The target is a ferritin-like domain-containing protein from Alteribacter, with the sequence: MYNSTLQLTEGINPEQINNIARAMNVEYTSIFCLETLAQLAPSLEERERILAIRADEFRHYRMFAELYFNLTGREHTPQMIAVCSNLYERGLKEAFFNKQNNVAEYLNAAEQADVPAVRNSFRRASWDEQNHGVWLLYLLTNR

The starting design is a helical minibinder of 75 residues: MSREEIEAELLELLQRMVANGGPEVLNAFAQAFFESPDSAEEFEEVFFKYAPDPSEEQREDFRRLADLALRIRRQ

Here is the predicted structure of the unmutated complex.
């Protein structure tokens, strides 16, 4: 049977499937880089905030993985798309700007989605990324 | 004003800035902050470099954020 999942998704913008796979790579990378930052954090308070952000990224990853499988019938193997910084302040700055970029990218992905579950998931993830950006900048201003 | 009060207002203003102006205005504040300005006027000059057309409300929020950020830095 030639790719019956694609036939079942006929009329669905195929870019949303590519956007989900890209988001899985982003979330996967963030999970590892935030773990690195948490290990470098100079206080328990900073570490706990970073791990709370990481927990949200893990939830995003699983959400996108489920969407990918539901639409394609296949699993996407996530890829690291960045090298994690081993310097705390630099890593915080990179995480902040990465979150700000993700806000825009996830809103764009939501606009390209014509499956309601995909659109809503990207909107929620974008909102969460903006909240994470605020917290990361807050940590940076308290340095 | 205590450090805790400054930090709480700073967080609230960052959240409001993002709610009103989105990520671009927050990015502009962050870039200005990272250039380490010594006064609120210098802070605003650098902010305009990254966000050249702020609304009056965004200017007011930015001025307050800049003041709070400079107070924390000086403590």
């Amino acid at each position: 049977m030639y790719n019956s999942t694609l036939q079942l998704t006929e009329g669905i913008n195929p870019e949303q499937i590519n956007n989900i796979a890209r988001a899985m790579n982003v979330e996967y990378t963030s999970i590892f880089c935030l773990e690195t930052l948490a290990q470098l954090a100079p206080s328990l308070e900073e570490r706990e905030r970073i791990l709370a952000i990481r927990a949200d990224e893990f939830r995003h990853y699983r959400m996108f993985a489920e969407l990918y499988f539901n639409l394609t019938g296949r699993e996407h193997t996530p890829q690291m798309i960045a090298v994690c910084s081993n310097l705390y302040e630099r890593g915080l700055k990179e995480a902040f700007f990465n979150k700000q970029n993700n806000v825009a990218e996830y809103l764009n992905a939501a606009e390209q989605a014509d499956v309601p579950a995909v659109r809503n998931s990207f909107r929620r993830a974008s909102w969460d990324e903006q909240n994470h950006g605020v917290w990361l900048l807050y940590l940076l201003t308290n340095r | 004003m205590s450090r805790e009060e400054i930090e709480a207002e700073l967080l609230e203003l960052l959240q409001r800035m993002v709610a009103n102006g989105g990520p671009e205005v927050l990015n502009a504040f962050a870039q200005a902050f990272f250039e380490s300005p010594d006064s609120a006027e210098e802070f605003e000059e650098v902010f305009f470099k990254y966000a050249p057309d702020p609304s009056e409300e965004q200017r007011e929020d930015f001025r307050r954020l800049a003041d709070l950020a400079l107070r924390i830095r000086r403590q």

The site lies on two helical stretches of the target. One presents K93, the aromatic pair F96 and F97, and Q100. The other runs from Q130 through a largely hydrophobic strip of V134, W135, L137, Y138, L140 and T141 to N142, just before the terminal R143. The binder lays helix 1 along that strip, while its helix 2 spans both stretches. All the structures and outcomes here come from computational predictions of the complex, not from measurements.

The first candidate carries L11I, in helix 1, and its predicted effect is to weaken binding. The binder's L11 rests against the target rings W135 and Y138. Isoleucine keeps both and also reaches target V134, while binder Q15 gains a hydrogen bond to target N131. These added contacts do not explain the loss. The starting design remains the current lead.

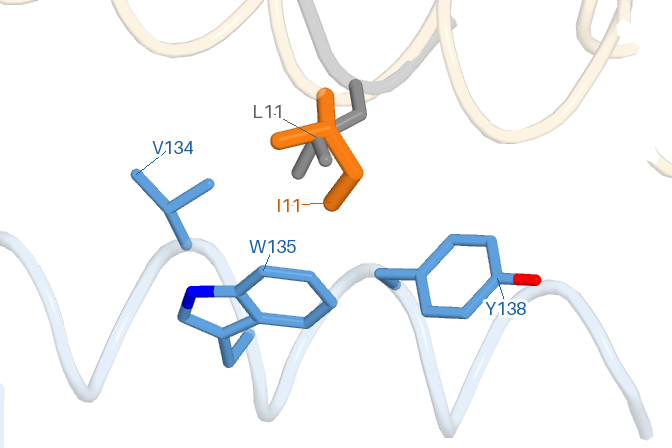
L11I beside target V134, W135 and Y138, with the old side chain in gray, the new one in orange and target residues in blue. The close-ups each come from a single predicted structure, whose polar contacts are dashed; the description keeps to bonds found in a majority of the models.

Q31W, in helix 2, is predicted to make a looser binder than the current lead. The binder's glutamine lies against target F97, whereas tryptophan finds no stable contact with the target. An aromatic neighbor does not guarantee stacking, and the bulky indole may be unable to turn toward it. The mutation is dropped.

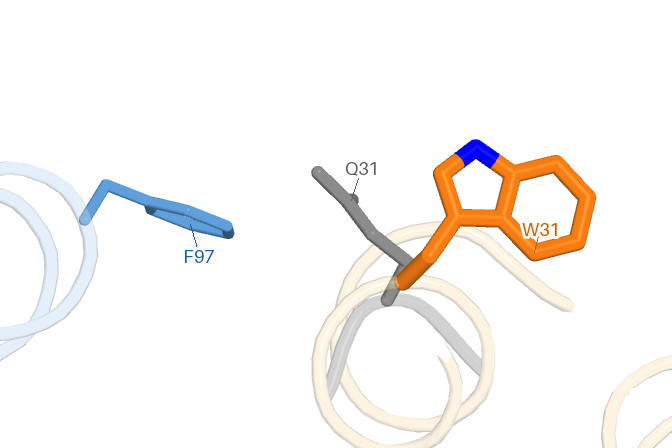
Q31W shown with target F97.

Q31F tries a smaller ring at the same position, and the model estimates that it diminishes binding. Phenylalanine does keep the contact with target F97, and binder P23, L26 and F29 each touch more of the target, but binder F34 loses target L140. Taken together, the two aromatic variants suggest that position 31 is better served by a flexible, polar side chain. Q31 stays.

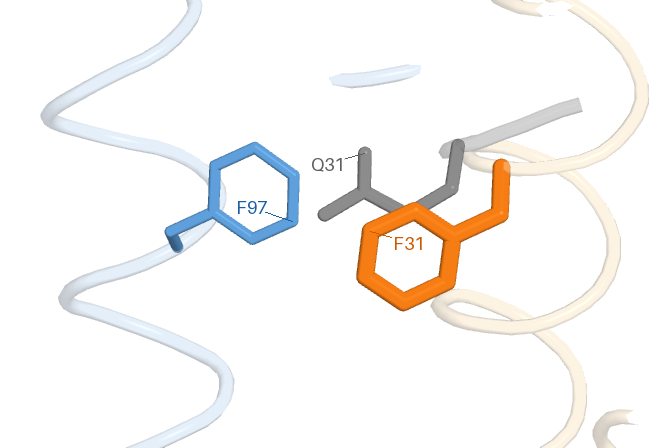
Q31F shown with target F97.

When L14I is introduced into helix 1 of the current lead, predicted binding is greatly weakened. The binder's L14 sits against target V134 and Y138, and with isoleucine the model cannot place the binder with confidence, so there are no new contacts to compare. Isoleucine branches next to the backbone, which may spoil the fit even though its size and hydrophobicity match those of leucine. L14 is kept.

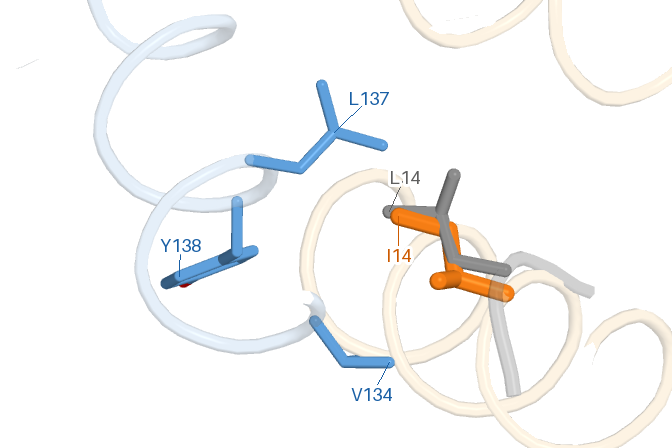
L14I among target V134, L137 and Y138.

What E7K does to modelled binding is strengthen it greatly. In helix 1, the binder's glutamate touches target Y138, and lysine keeps that contact while extending to target N142. Its long aliphatic stem can lie along a ring and leave the charged tip near a polar group. The charge reversal may also help, although no salt bridge appears. This candidate becomes the current lead.

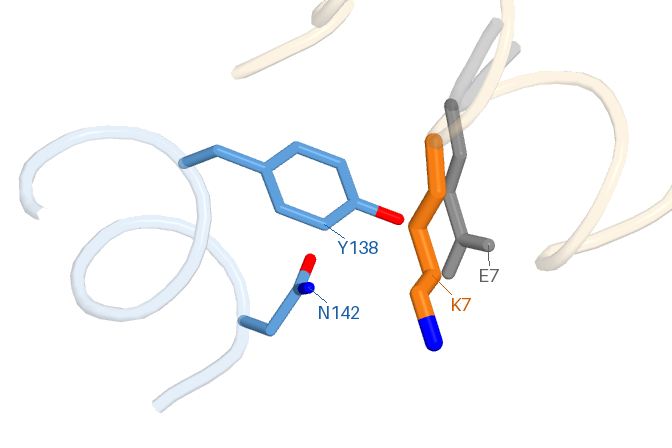
E7K beside target Y138 and N142.

Q15L likely loosens binding relative to the current lead, according to the prediction. The binder's Q15, in helix 1, only grazes target V134, and leucine settles against it. That extra hydrophobic contact does not account for the result, though a position at the rim of the interface may prefer a polar residue. Glutamine is retained.

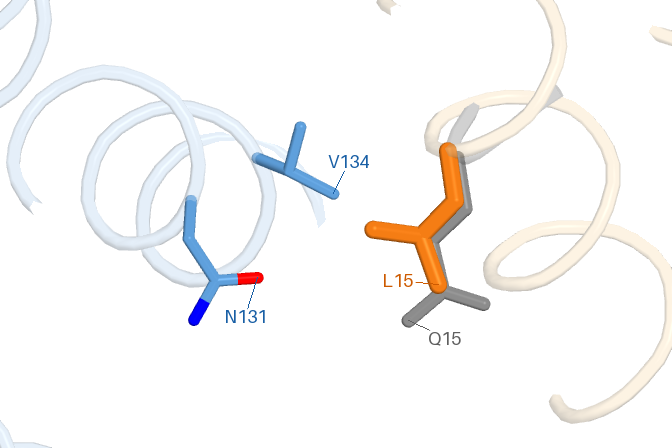
Q15L near target N131 and V134.

The model estimates that V18I, further along helix 1, sharply diminishes binding. Valine and isoleucine both meet target Q130 and V134. Elsewhere, binder L14 loses target Y138, and binder K7 trades its close packing with target N142 for a hydrogen bond. One reading is that the added carbon crowds this spot and shifts the helix. The current lead is unchanged.

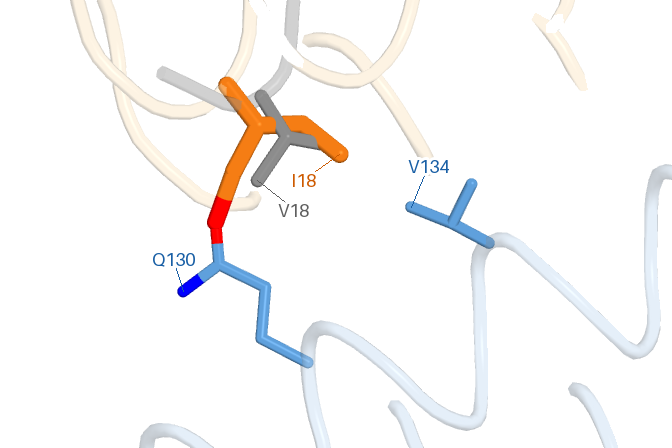
V18I with target Q130 and V134.

When V18A goes into the current lead, computed binding improves. Alanine keeps target Q130 and gives up V134, while binder P23 comes to rest on target Q100. Alanine now ranks above valine, and valine above isoleucine, which suggests that a small side chain lets the binder seat more comfortably. Alanine's strong preference for helices may contribute too. V18A is carried forward with E7K.

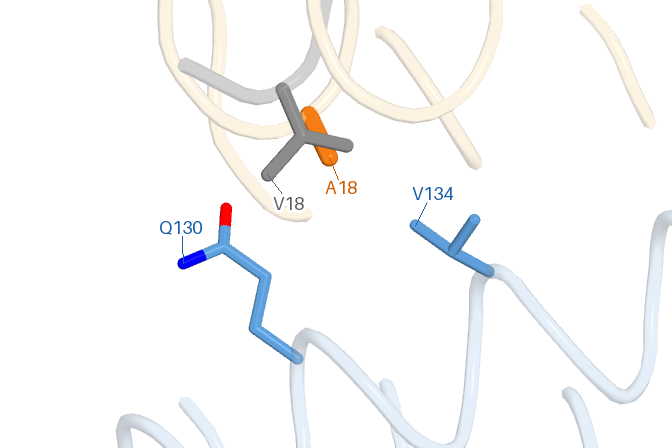
V18A with target Q130 and V134.

The expected effect of L14F/F29L/I72V is weaker binding. At binder position 14, phenylalanine keeps the leucine's contacts with target L137 and Y138 and adds T141. In helix 2, L29 only skims target L137, where F29 lay against it. In helix 4, V72 loses the isoleucine's faint touch on target T141 and N142. Binder Q31 also parts from target F97. The two shortened side chains may cost more than the new ring supplies, but their effects cannot be separated, and none of the mutations is kept.

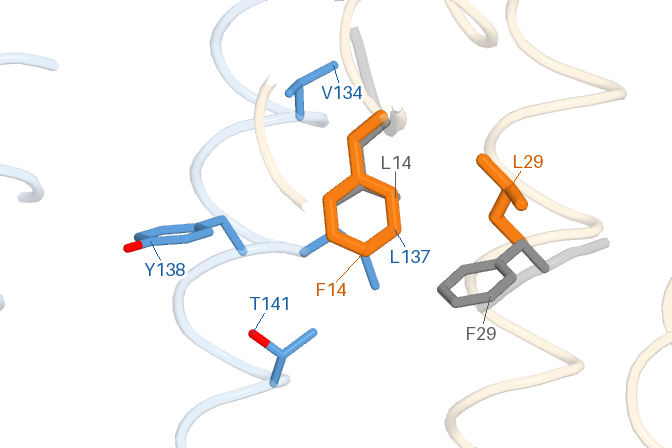
L14F and F29L with target V134, L137, Y138 and T141.

F34Y, in helix 2, is predicted to give a much looser binder than the current lead. The binder's F34 lies among target K93, F97 and L140, and tyrosine holds only K93. Binder A30 also loses target L137 and gains F97, and a new salt bridge from binder K7 to target E45 does not rescue the candidate. In this arrangement, the hydroxyl probably fits poorly among the ring's nonpolar neighbors. F34 stays.

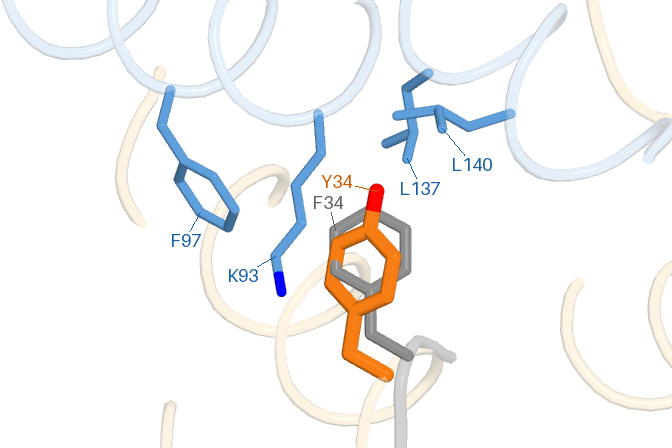
F34Y with target K93, F97, L137 and L140.

For N27S/Q31G/F34V, all in helix 2, the model estimates a large drop in binding. In the current lead, each of these binder residues touches target F97. Serine and glycine hardly reach it, and valine keeps only target K93, losing F97 and L140. Uncovering F97 is a plausible cause, even though binder A30 now meets it, and glycine may also destabilize the helix. No single mutation can be blamed, and the set is discarded.

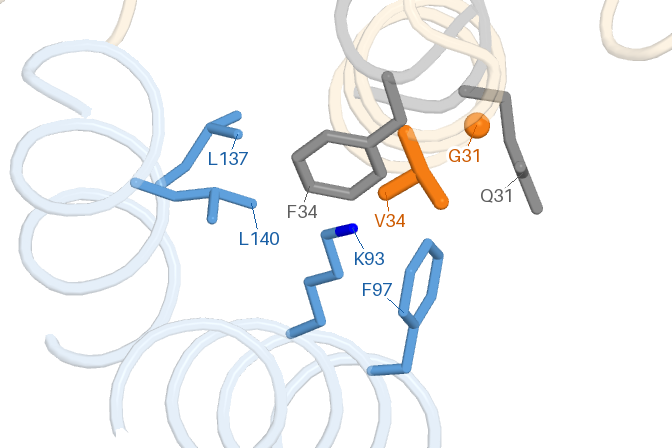
F34V and Q31G with target K93, F97, L137 and L140.

When P23R/Q31E/F33V is introduced into helix 2, predicted binding improves. The binder's P23 touched target Q100 and V103, and arginine gives up V103 but stays on Q100 and hydrogen-bonds to its backbone. Binder E31 remains against target F97 and adds a salt bridge with K93. Binder V33 keeps the phenylalanine's contacts with target L140 and T141, while its backbone forms a hydrogen bond to R143.

The surroundings adjust as well. Binder N27 gains a hydrogen bond to target Q100, while binder L26, A30 and F34 lose target F96, L137 and F97, respectively. The new polar pairings seem to outweigh the lost hydrophobic contact, although the credit belongs to the set as a whole. All three mutations enter the current lead.

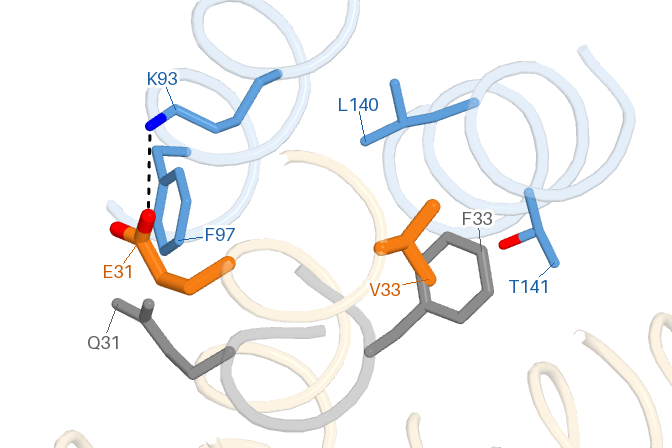
F33V and Q31E with target K93, F97, L140 and T141.

What V33A does to predicted binding is leave it about as it is. Alanine loses the valine's contact with target T141 but keeps L140 and the backbone hydrogen bond to R143. Side-chain bulk appears to matter little here, perhaps because part of the interaction runs through the main chain. The current lead keeps V33.

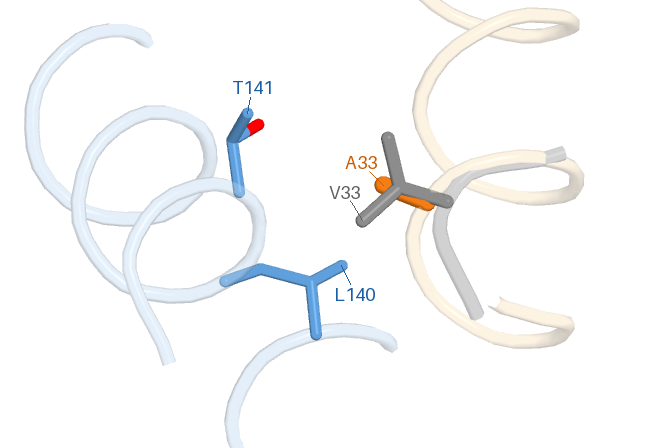
V33A beside target L140 and T141.

L14I/N27D/A69I likely makes a looser binder, by the model's estimate. Binder I14 keeps target L137 and Y138 and adds V134. Binder D27 preserves the asparagine's contact with target F97 and its hydrogen bond to Q100. In helix 4, I69 rests on target T141, which alanine scarcely reached. Along helix 1, however, binder K7, L10 and A18 lose their packing against target N142, T141 and Q130, respectively. The earlier result for L14I alone makes it a suspect, though this candidate does not isolate it. The set is not kept.

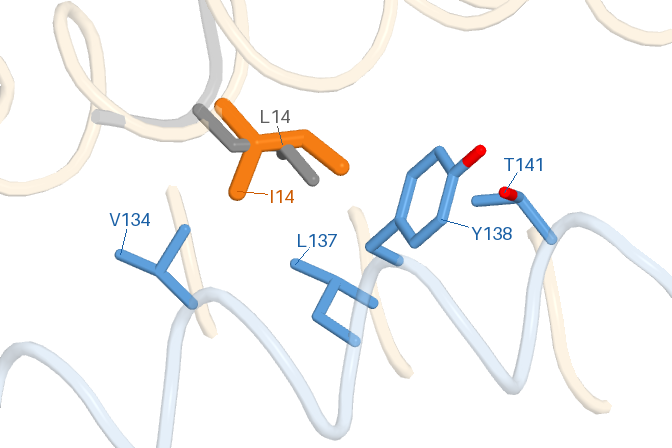
L14I with target V134, L137, Y138 and T141.

The model estimates that K7W/Q15W/R23T diminishes binding. Binder W7 touches target Y138 and N142 as lysine did, and W15 covers target V134 and W135 where glutamine only brushed V134. Binder T23 loses the arginine's hydrogen bond and hardly meets target Q100, and binder V33 slips off target T141. The added aromatic surface apparently fails to repay the loss of two long, positively charged side chains, but the individual effects are unknown. The current lead stands.

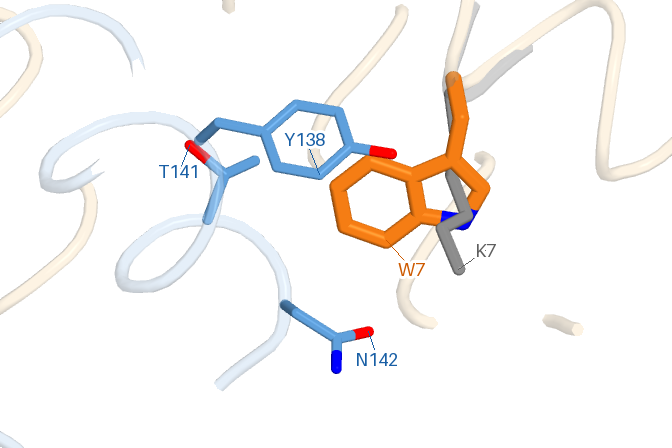
K7W with target Y138, T141 and N142.

When F34Y is introduced again, now into a lead with an altered helix 2, computed binding is essentially unchanged. The binder's F34 here lies against target E89, R90 and K93. Tyrosine keeps these neighbors, although the backbone hydrogen bond to target R143 is lost. Charged surroundings probably accept a hydroxyl more readily than the earlier position by target F97 and L140 did, so the same mutation can be costly in one background and neutral in another. Phenylalanine is retained.

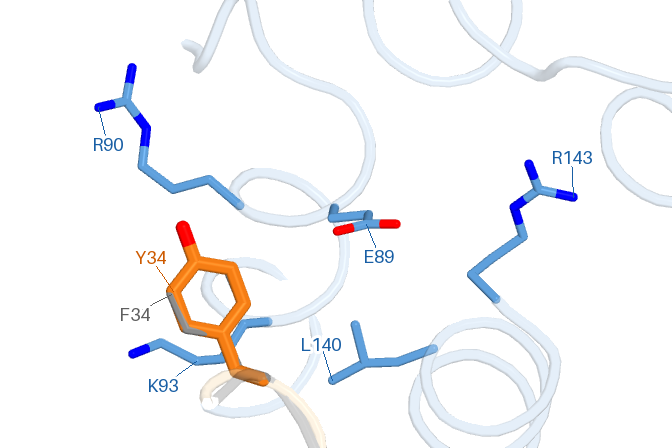
F34Y with target E89, R90, K93, L140 and R143.

The best design overall carries E7K/V18A/P23R/Q31E/F33V. It is predicted to bind far better than the starting design, and its interface is modelled with confidence.

Its sequence is: MSREEIKAELLELLQRMAANGGREVLNAFAEAVFESPDSAEEFEEVFFKYAPDPSEEQREDFRRLADLALRIRRQ

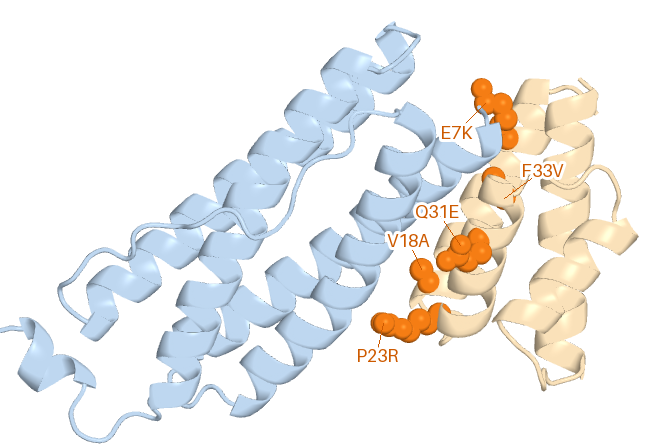
The final complex, with the target in pale blue, the binder in pale orange and the side chains that differ from the start as orange spheres.

Against this target, the predictions favor a binder whose helix 1 lays leucines at positions 10, 11 and 14 along target W135, L137, Y138 and T141. They prefer lysine to glutamate at binder position 7, beside target Y138 and N142, and a small alanine at position 18, opposite target Q130.

On helix 2, they favor a hydrophobic center, with binder L26, F29 and A30 covering target L137, T141, F96 and F97. Polar partners border it: binder R23 and N27 hydrogen-bond to target Q100, and binder E31 pairs with target K93, although R23 and E31 are supported only as a set with V33. Binder position 33 can be valine or alanine. Position 34 does well with phenylalanine and tolerates tyrosine only in the background where it faces target E89, R90 and K93.

The predictions argue against isoleucine at binder positions 11, 14 and 18, leucine at 15, aromatic rings at 31, and shortening 27, 31 and 34 together. Added hydrophobic contact alone is a poor guide here, and the favored designs match side-chain shape to the hydrophobic strip and place complementary polar groups around it.